# Nanobody mutations against a gene transfer agent family protein

The target is a gene transfer agent family protein from Pseudomonadota.

Target sequence: MTPSQTIIHEATRTFAVTDTKGRSLLLRRLTALDTLRLFKAAGPELAQNEAWLGMAGLAFSVVEISGVPIPAPKSEAQIEGIIERLGDEGLAAIASALKPNEADPTAGSDVGNSLGTPS

Starting nanobody, numbered sequentially: EVQLVESGGGLVQPGGSLTLSCAASGSTFSILSTAWYRQAPGKKRELVAGITRSGITDYADSVKGRFTISRDNAKNSVYLQMNSLRAEDTAVYYCAVITFNGRLRLHWGQGTLVTVSS

Predicted structure:
């Protein structure tokens, strides 16, 4: 992490990234508890969609967009609203920041590929 | 890759009890949480209970006080103890896990049928 991103609030474990639109996104890493909350917030049909679940996980990771707090979503509609507000640029930045750093296999593996990189 | 095998379903009388098991194999180190869902005929699949790998639990309102979810990390297994069963608990019960290894993924078992009938 860069030095500015190393100023981590240990109690919250948050960190910041900048997306390609220049927005500052304050992130936190998902916990196992967050995945239970995700099970509850997602509707039964959308919870079965793995691509949607991936984007929903990214939406749960954002706590501020450009300094504006984003409350944790409690419904499918709220999750989708956060996804829409992030757009491809925000989702790609979050996915890249949360990706495990394993030999950088990025070109066509996990991060952002299904989220419309050419958009 | 994670594979899930549910077991423990069957026929039981109202007021009876069953224990469901979900055994995980494969890349189980990436499992963050396990949940039980159920689907009654003609209805949508609904969340019943969930448990994190550290043991934090949550339940649907309809089963609180009757069902208990637990886990045995050494066996990579999650259990659903179902007590005071009612006819409306009749459903196919599915185990699901959320894993994280670079991205969130959802894995489902094949389901086990629970029938509550006199």
């Amino acid at each position: 992490m860069t030095p500015s991103q190393t100023i981590i609030h240990e109690a919250t474990r948050t960190f910041a990234v900048t997306d390609t639109k220049g927005r500052s996104l304050l992130l936190r890493r998902l916990t196992a508890l967050d995945t239970l909350r995700l099970f509850k917030a997602a509707g039964p049909e959308l919870a079965q969609n793995e691509a949607w679940l991936g984007m929903a996980g990214l939406a749960f990771s954002v706590v501020e967009i450009s300094g504006v707090p984003i409350p944790a979503p409690k419904s499918e509609a709220q999750i989708e609203g956060i996804i829409e507000r992030l757009g491809d640029e925000g989702l790609a930045a979050i996915a890249s920041a949360l990706k495990p750093n394993e030999a950088d296999p990025t070109a066509g593996s996990d991060v952002g590929n299904s989220l419309g990189t050419p958009s | 890759e994670v594979q899930l095998v549910e077991s423990g379903g069957g026929l039981v009388q109202p007021g009876g009890s069953l224990t469901l098991s979900c055994a995980a194999s494969g890349s189980t180190f990436s499992i963050l949480s396990t949940a039980w869902y159920r689907q009654a005929p003609g209805k949508k699949r609904e969340l019943v209970a969930g448990i994190t790998r550290s043991g934090i639990t949550d339940y649907a309102d309809s089963v609180k006080g009757r069902f208990t979810i637990s886990r045995d990390n050494a066996k990579n297994s999650v259990y659903l103890q179902m007590n005071s069963l009612r006819a409306e608990d009749t459903a196919v019960y599915y185990c699901a896990v959320i894993t994280f290894n670079g991205r969130l993924r959802l894995h489902w078992g094949q389901g086990t049928l629970v029938t509550v009938s006199s």

Every structure and outcome here is predicted, and none is measured.

## Variant 1: G102->N and R105->M

In the nanobody's CDR3, G102 has no consistent contact, while R105 forms a salt bridge with target E50. Computed binding goes up, and this variant becomes the parent for further mutations.

N102 finds no steady partner, and M105 only grazes target F39. The nanobody shifts, bringing its I56 against target L33, I98 against target L36 and the Y59 backbone into a hydrogen bond with target K40, while CDR1 loses contacts with target A32 and T35. This repositioning may explain the gain, though neither mutation can be credited alone.

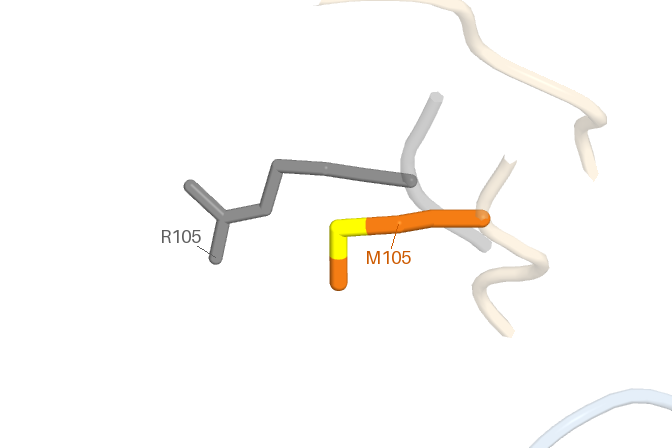
R105->M, with the old binder laid onto the new pose, the old side chain gray and the new orange; target residues, blue elsewhere, are too distant to draw. Each close-up shows one of several predicted models, with close polar atoms joined by dashes; the text goes by what most predictions agree on, which may be fewer bonds.

## Variant 2: I51->N and R53->N

In CDR2, I51 brushes target L36, and R53 skims target D110, V111, G112 and S114. The pair is predicted to impair binding severely. The model cannot place this variant reliably; possibly a polar residue at 51 weakens the hydrophobic support beneath CDR2.

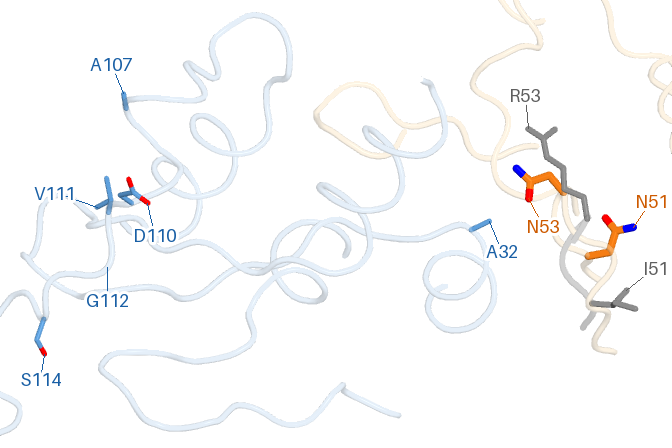
I51->N and R53->N, with target A32, D110, V111, G112 and S114.

## Variant 3: G50->F

G50 in CDR2 makes slight contact with target L36. With phenylalanine there, the nanobody is much less likely to bind, by the model. No dependable complex emerges, plausibly because the ring takes space the target helix needs.

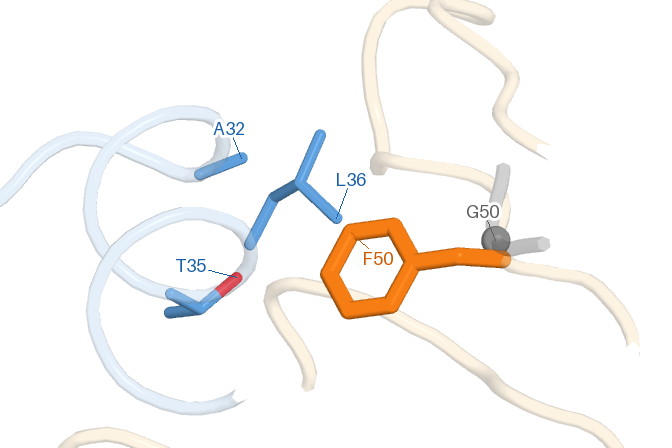
G50->F beside target A32, T35 and L36.

## Variant 4: S54->Y and L104->Q

S54 in CDR2 has no regular partner, whereas L104 in CDR3 rests against target T35 and F39. Computed binding falls sharply, leaving the new contacts uncertain. Putting a polar amide against an aromatic ring could be costly, but the bulky tyrosine may also contribute.

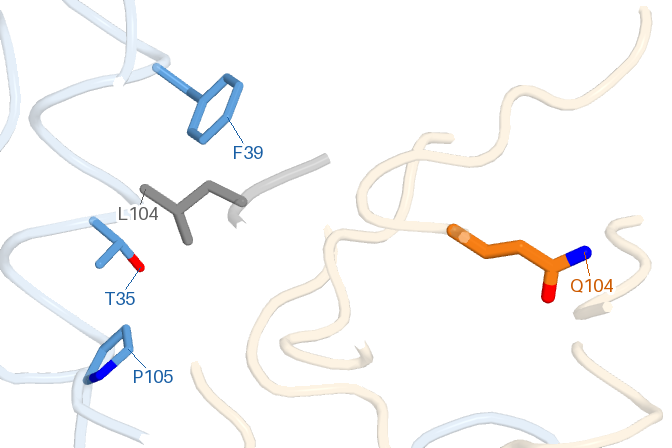
L104->Q laid onto the parent's pose, with target T35, F39 and P105.

## Variant 5: S33->R and I56->V

S33 in CDR1 lightly touches target A32 and L36, and I56 in CDR2 leans on target L33. The combination is predicted to be strongly deleterious, with no trustworthy binding geometry. A long, charged arginine probably suits that nonpolar patch poorly, although valine's shorter reach could matter too.

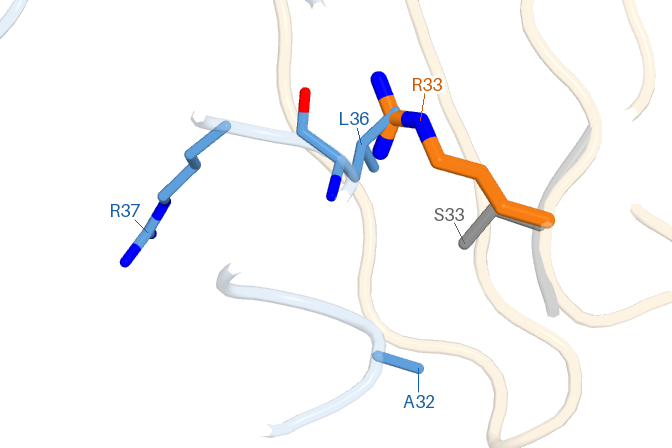
S33->R laid onto the parent's pose, with target A32, L36 and R37.

## Variant 6: I51->A

This mutation trims I51, the CDR2 residue just within reach of target L36. Computed binding drops steeply, and the nanobody's placement becomes unclear. So faint a contact hardly explains the loss. More likely isoleucine supports the nanobody's own structure, which also fits variant 2.

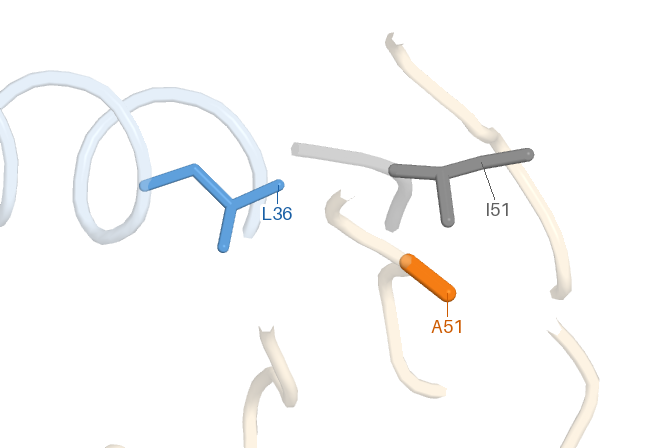
I51->A with target L36.

## Variant 7: F29->S and N102->G

F29 in CDR1 lies against target G112, while N102, here reverting to glycine, has no steady contact. By the model, this variant is less likely to bind than the parent.

S29 loses its contact, and G102 grazes target A95, L98, K99 and P100. The nanobody regains its starting contacts with target A32 and T35 but loses the Y59 hydrogen bond to target K40 and some packing against target L33 and L36. Partly undoing the earlier shift may be the cost.

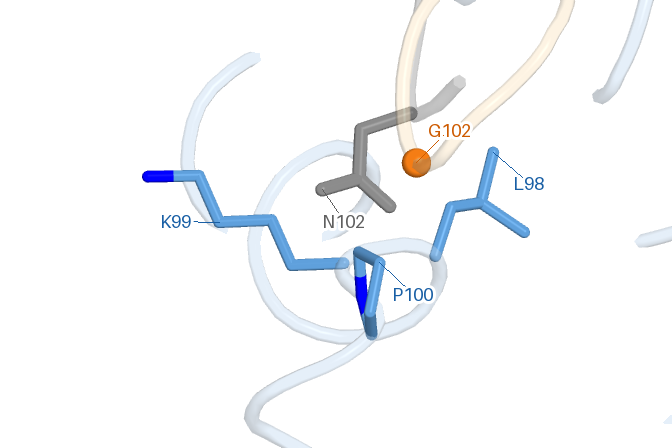
N102->G, with the old binder laid onto the new pose, and target L98, K99 and P100.

## Variant 8: I56->E

I56 in CDR2 sits against target L33. Glutamate is predicted to improve binding, so E56 joins N102 and M105 in the parent.

The pose shifts, yet E56 still contacts target L33, presumably through its methylene groups. A partly exposed site may suit a carboxylate, but no new contact explains the gain.

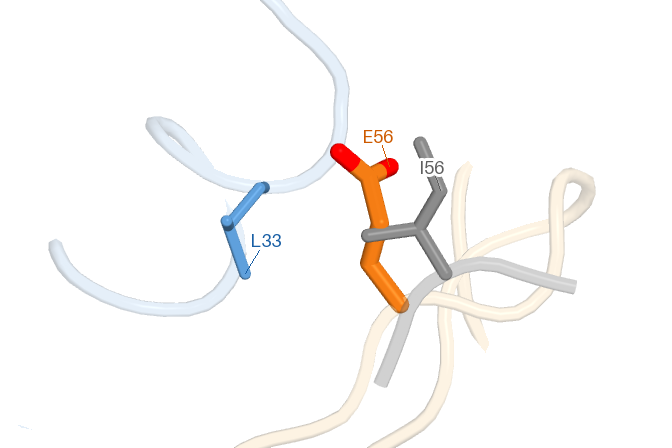
I56->E beside target L33.

## Variant 9: D58->W

D58 in CDR2 forms salt bridges with target R37 and K40 and also lies against that lysine. Tryptophan sends computed binding far down, with no reliable arrangement of the complex. It probably both removes the charge pairing and crowds the site.

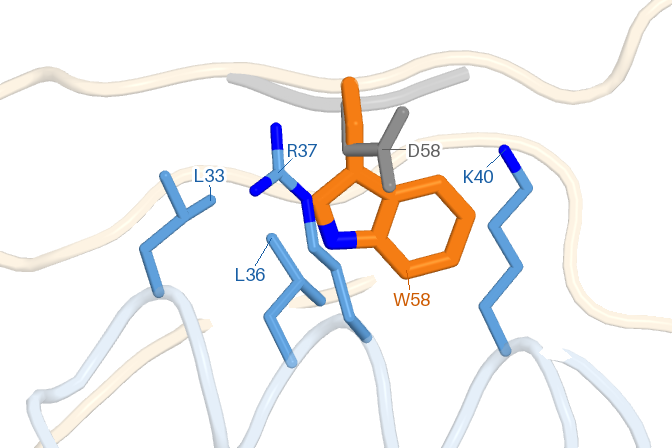
D58->W laid onto the parent's pose, with target L33, L36, R37 and K40.

## Variant 10: D58->Q

Here glutamine replaces the aspartate that pairs with target R37 and K40. The mutation is predicted to be highly deleterious, and its contacts are unresolved. Glutamine is polar and much smaller than tryptophan, which points to lost charge as the shared problem.

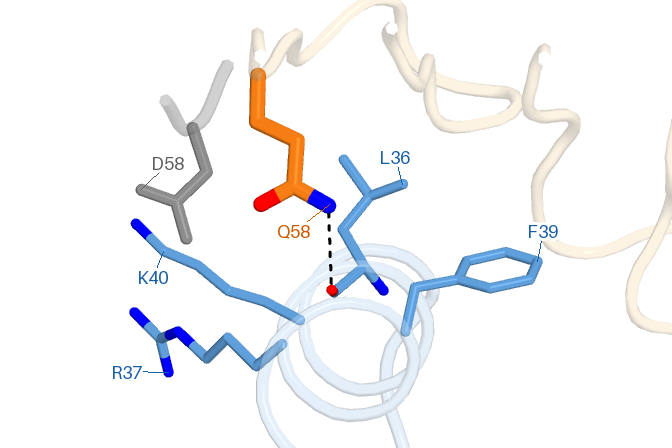
D58->Q with target L36, R37, F39 and K40.

## Variant 11: D58->R and Y59->P

D58 bridges target R37 and K40, and its CDR2 neighbor Y59 hydrogen-bonds to that lysine through the backbone. The model finds this variant far less likely to bind and settles on no convincing orientation. Arginine would be expected to repel both basic residues, while proline may distort the backbone.

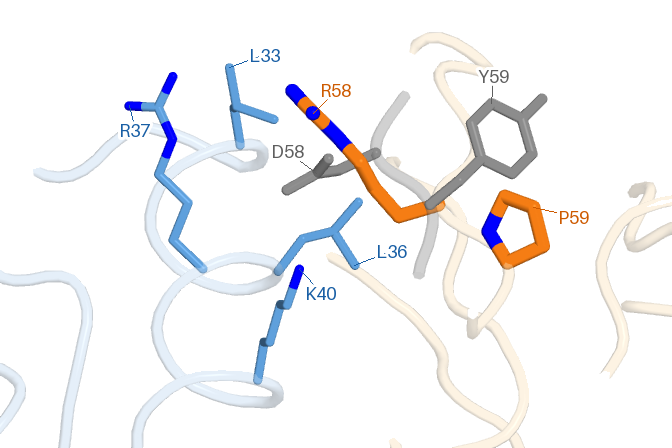
D58->R and Y59->P with target L33, L36, R37 and K40.

## Variant 12: G50->H and Y59->W

G50 grazes target L36, and the Y59 backbone bonds to target K40. Together the mutations are predicted to impair binding greatly, leaving no credible pose. Tryptophan can in principle keep a backbone bond, so crowding at 50 is the likelier cause, as in variant 3.

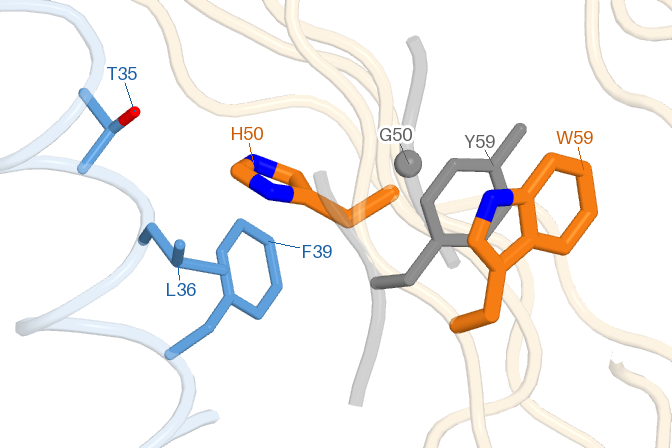
G50->H and Y59->W with target T35, L36 and F39.

## Variant 13: M105->G

M105 in CDR3 has only glancing contact with target F39 and E50. Removing its side chain is predicted to be beneficial, and the parent now carries E56, N102 and G105.

G105 still brushes target F39, and nanobody E56 now lies near the like-charged target D110. Neither explains the gain. Perhaps glycine removes unneeded bulk or lets CDR3 bend more comfortably.

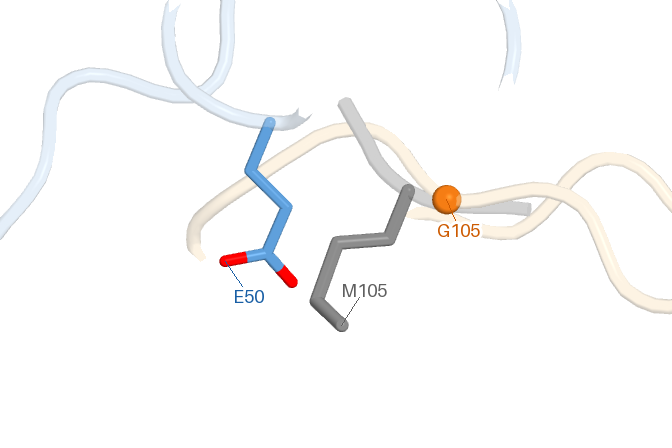
M105->G with target E50.

## Variant 14: E56->I and F100->S

E56 contacts target L33 near target D110, while F100 in CDR3 skims target S114 and L115. Computed binding goes down by a wide margin.

I56 only grazes target L33 and L36, and S100 has no steady partner. The shifted nanobody gains contacts with target T35, L36 and F39, but T52 leaves target L33, D58 loses target R37, and Y59 loses its bond to target K40. These losses seem to outweigh any relief of repulsion. Variant 8 suggests the reversion contributes, though the serine's share is unknown.

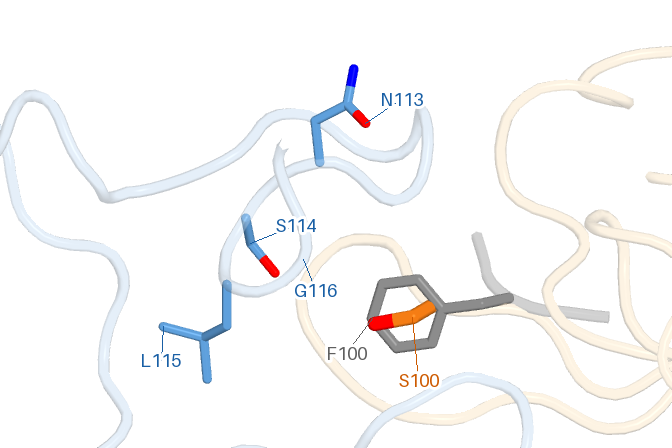
F100->S with target N113, S114, L115 and G116.

## Variant 15: D58->M

Methionine replaces D58, the partner of target R37 and K40. Binding becomes much less likely, by the model, and no clear interface forms. A flexible, neutral side chain apparently cannot substitute for the salt bridges.

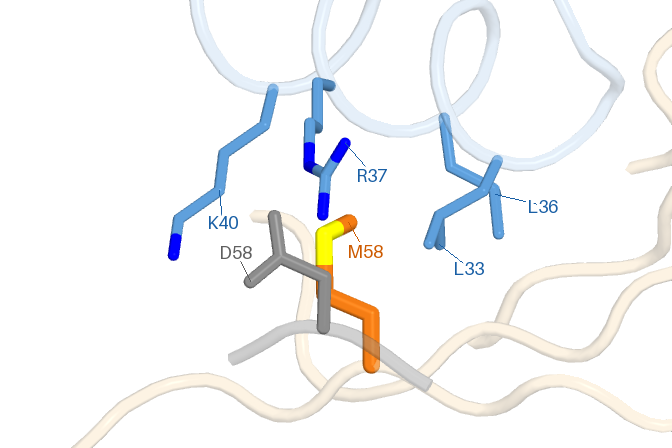
D58->M with target L33, L36, R37 and K40.

## Variant 16: G50->W

G50, in marginal contact with target L36, becomes tryptophan. Computed binding plunges, and the docking is uncertain. The indole ring probably blocks the target helix from approaching CDR2.

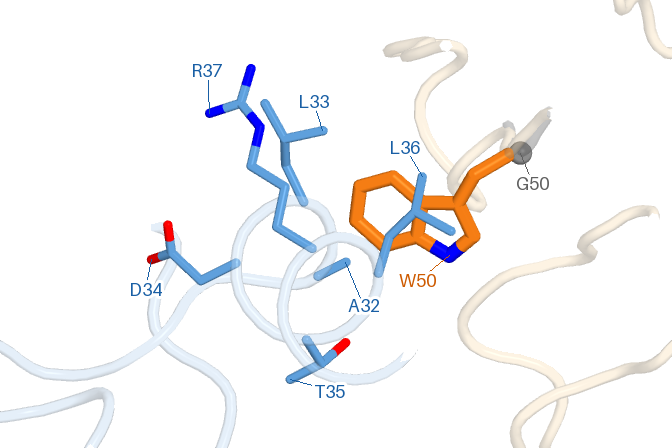
G50->W laid onto the parent's pose, with target A32 through R37.

## Variant 17: G50->F

Phenylalanine again replaces the glycine grazing target L36, now in the parent carrying E56 and G105. It is predicted to be severely deleterious, again without a dependable complex. Those intervening mutations seem to have opened no room here.

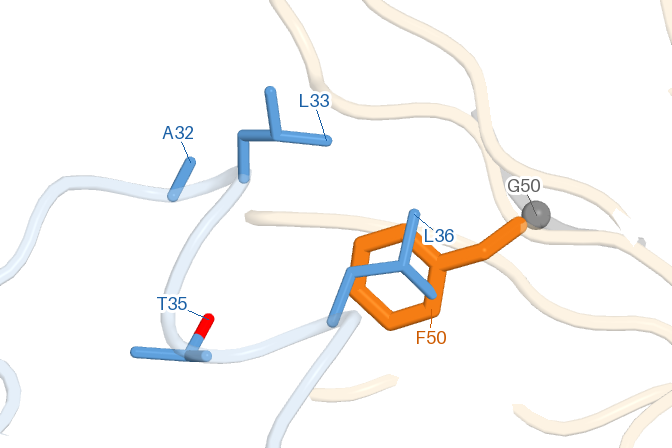
G50->F laid onto the parent's pose, with target A32, L33, T35 and L36.

## Variant 18: Y59->E and R103->T

Y59 makes its backbone bond to target K40, and R103 in CDR3 lies against target E50 in a salt bridge. The pair is predicted to impair binding heavily.

In the shifted pose, E59 keeps the backbone bond, but T103 scarcely reaches target E50. The lost salt bridge is a plausible cause, although removing the tyrosine ring may also matter.

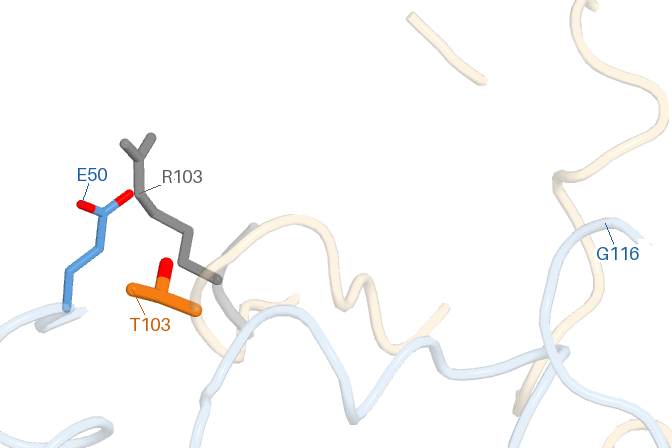
R103->T with target E50 and G116.

## Variant 19: F100->L and G105->L

Both CDR3 residues make light contacts, F100 with target S114 and L115, and G105 with target F39. Computed binding ends up far below the parent's.

L100 now nestles against target V111 and L115, and L105 against target E50, while framework R45 loses target P44. The added contacts do not explain the drop. Leucine at 105 may restore bulk that the loop accommodates poorly, consistent with variant 13.

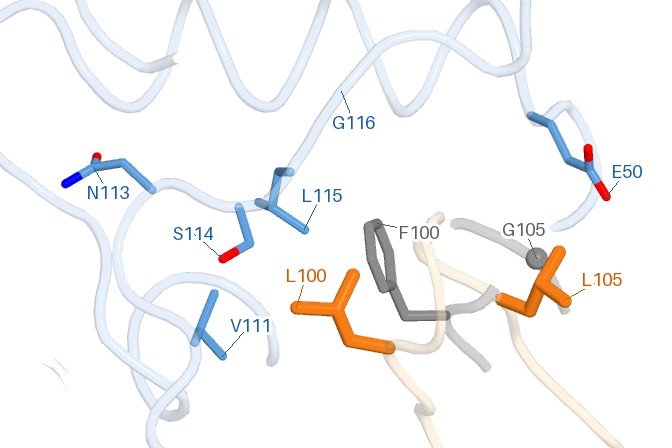
F100->L and G105->L with target E50, V111, S114 and L115.

## The best design and what the predictions favor

Variant 13 is the best overall and, by the model, far more likely to bind than the start. Its net mutations are I56->E, G102->N and R105->G.

Final sequence: EVQLVESGGGLVQPGGSLTLSCAASGSTFSILSTAWYRQAPGKKRELVAGITRSGETDYADSVKGRFTISRDNAKNSVYLQMNSLRAEDTAVYYCAVITFNNRLGLHWGQGTLVTVSS

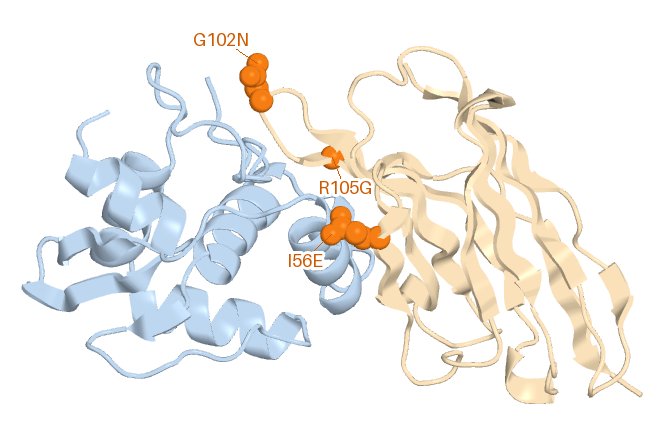
The final complex, with the target pale blue, the nanobody pale orange and side chains that differ from the start as orange spheres.

The predictions favor hydrophobic cover for target T35, L36 and F39, supplied by nanobody L47, I98, L104 and L106. Around it, T52 meets target A32 and L33, framework K44 and R45 meet target P44, and W108 meets target Q48.

They also favor matched charges, most clearly aspartate at nanobody position 58 facing target R37 and K40, beside the backbone bond from position 59. Arginine at 103 opposite target E50 has less direct support.

Elsewhere on the nanobody, the model prefers glycine at 50 and 105, isoleucine at 51 and glutamate at 56. It disfavors bulk at 50, trimming 51 and losing the negative charge at 58. Arginine at 33 and a polar residue at 104 also look worth avoiding, though both appear only in paired mutations.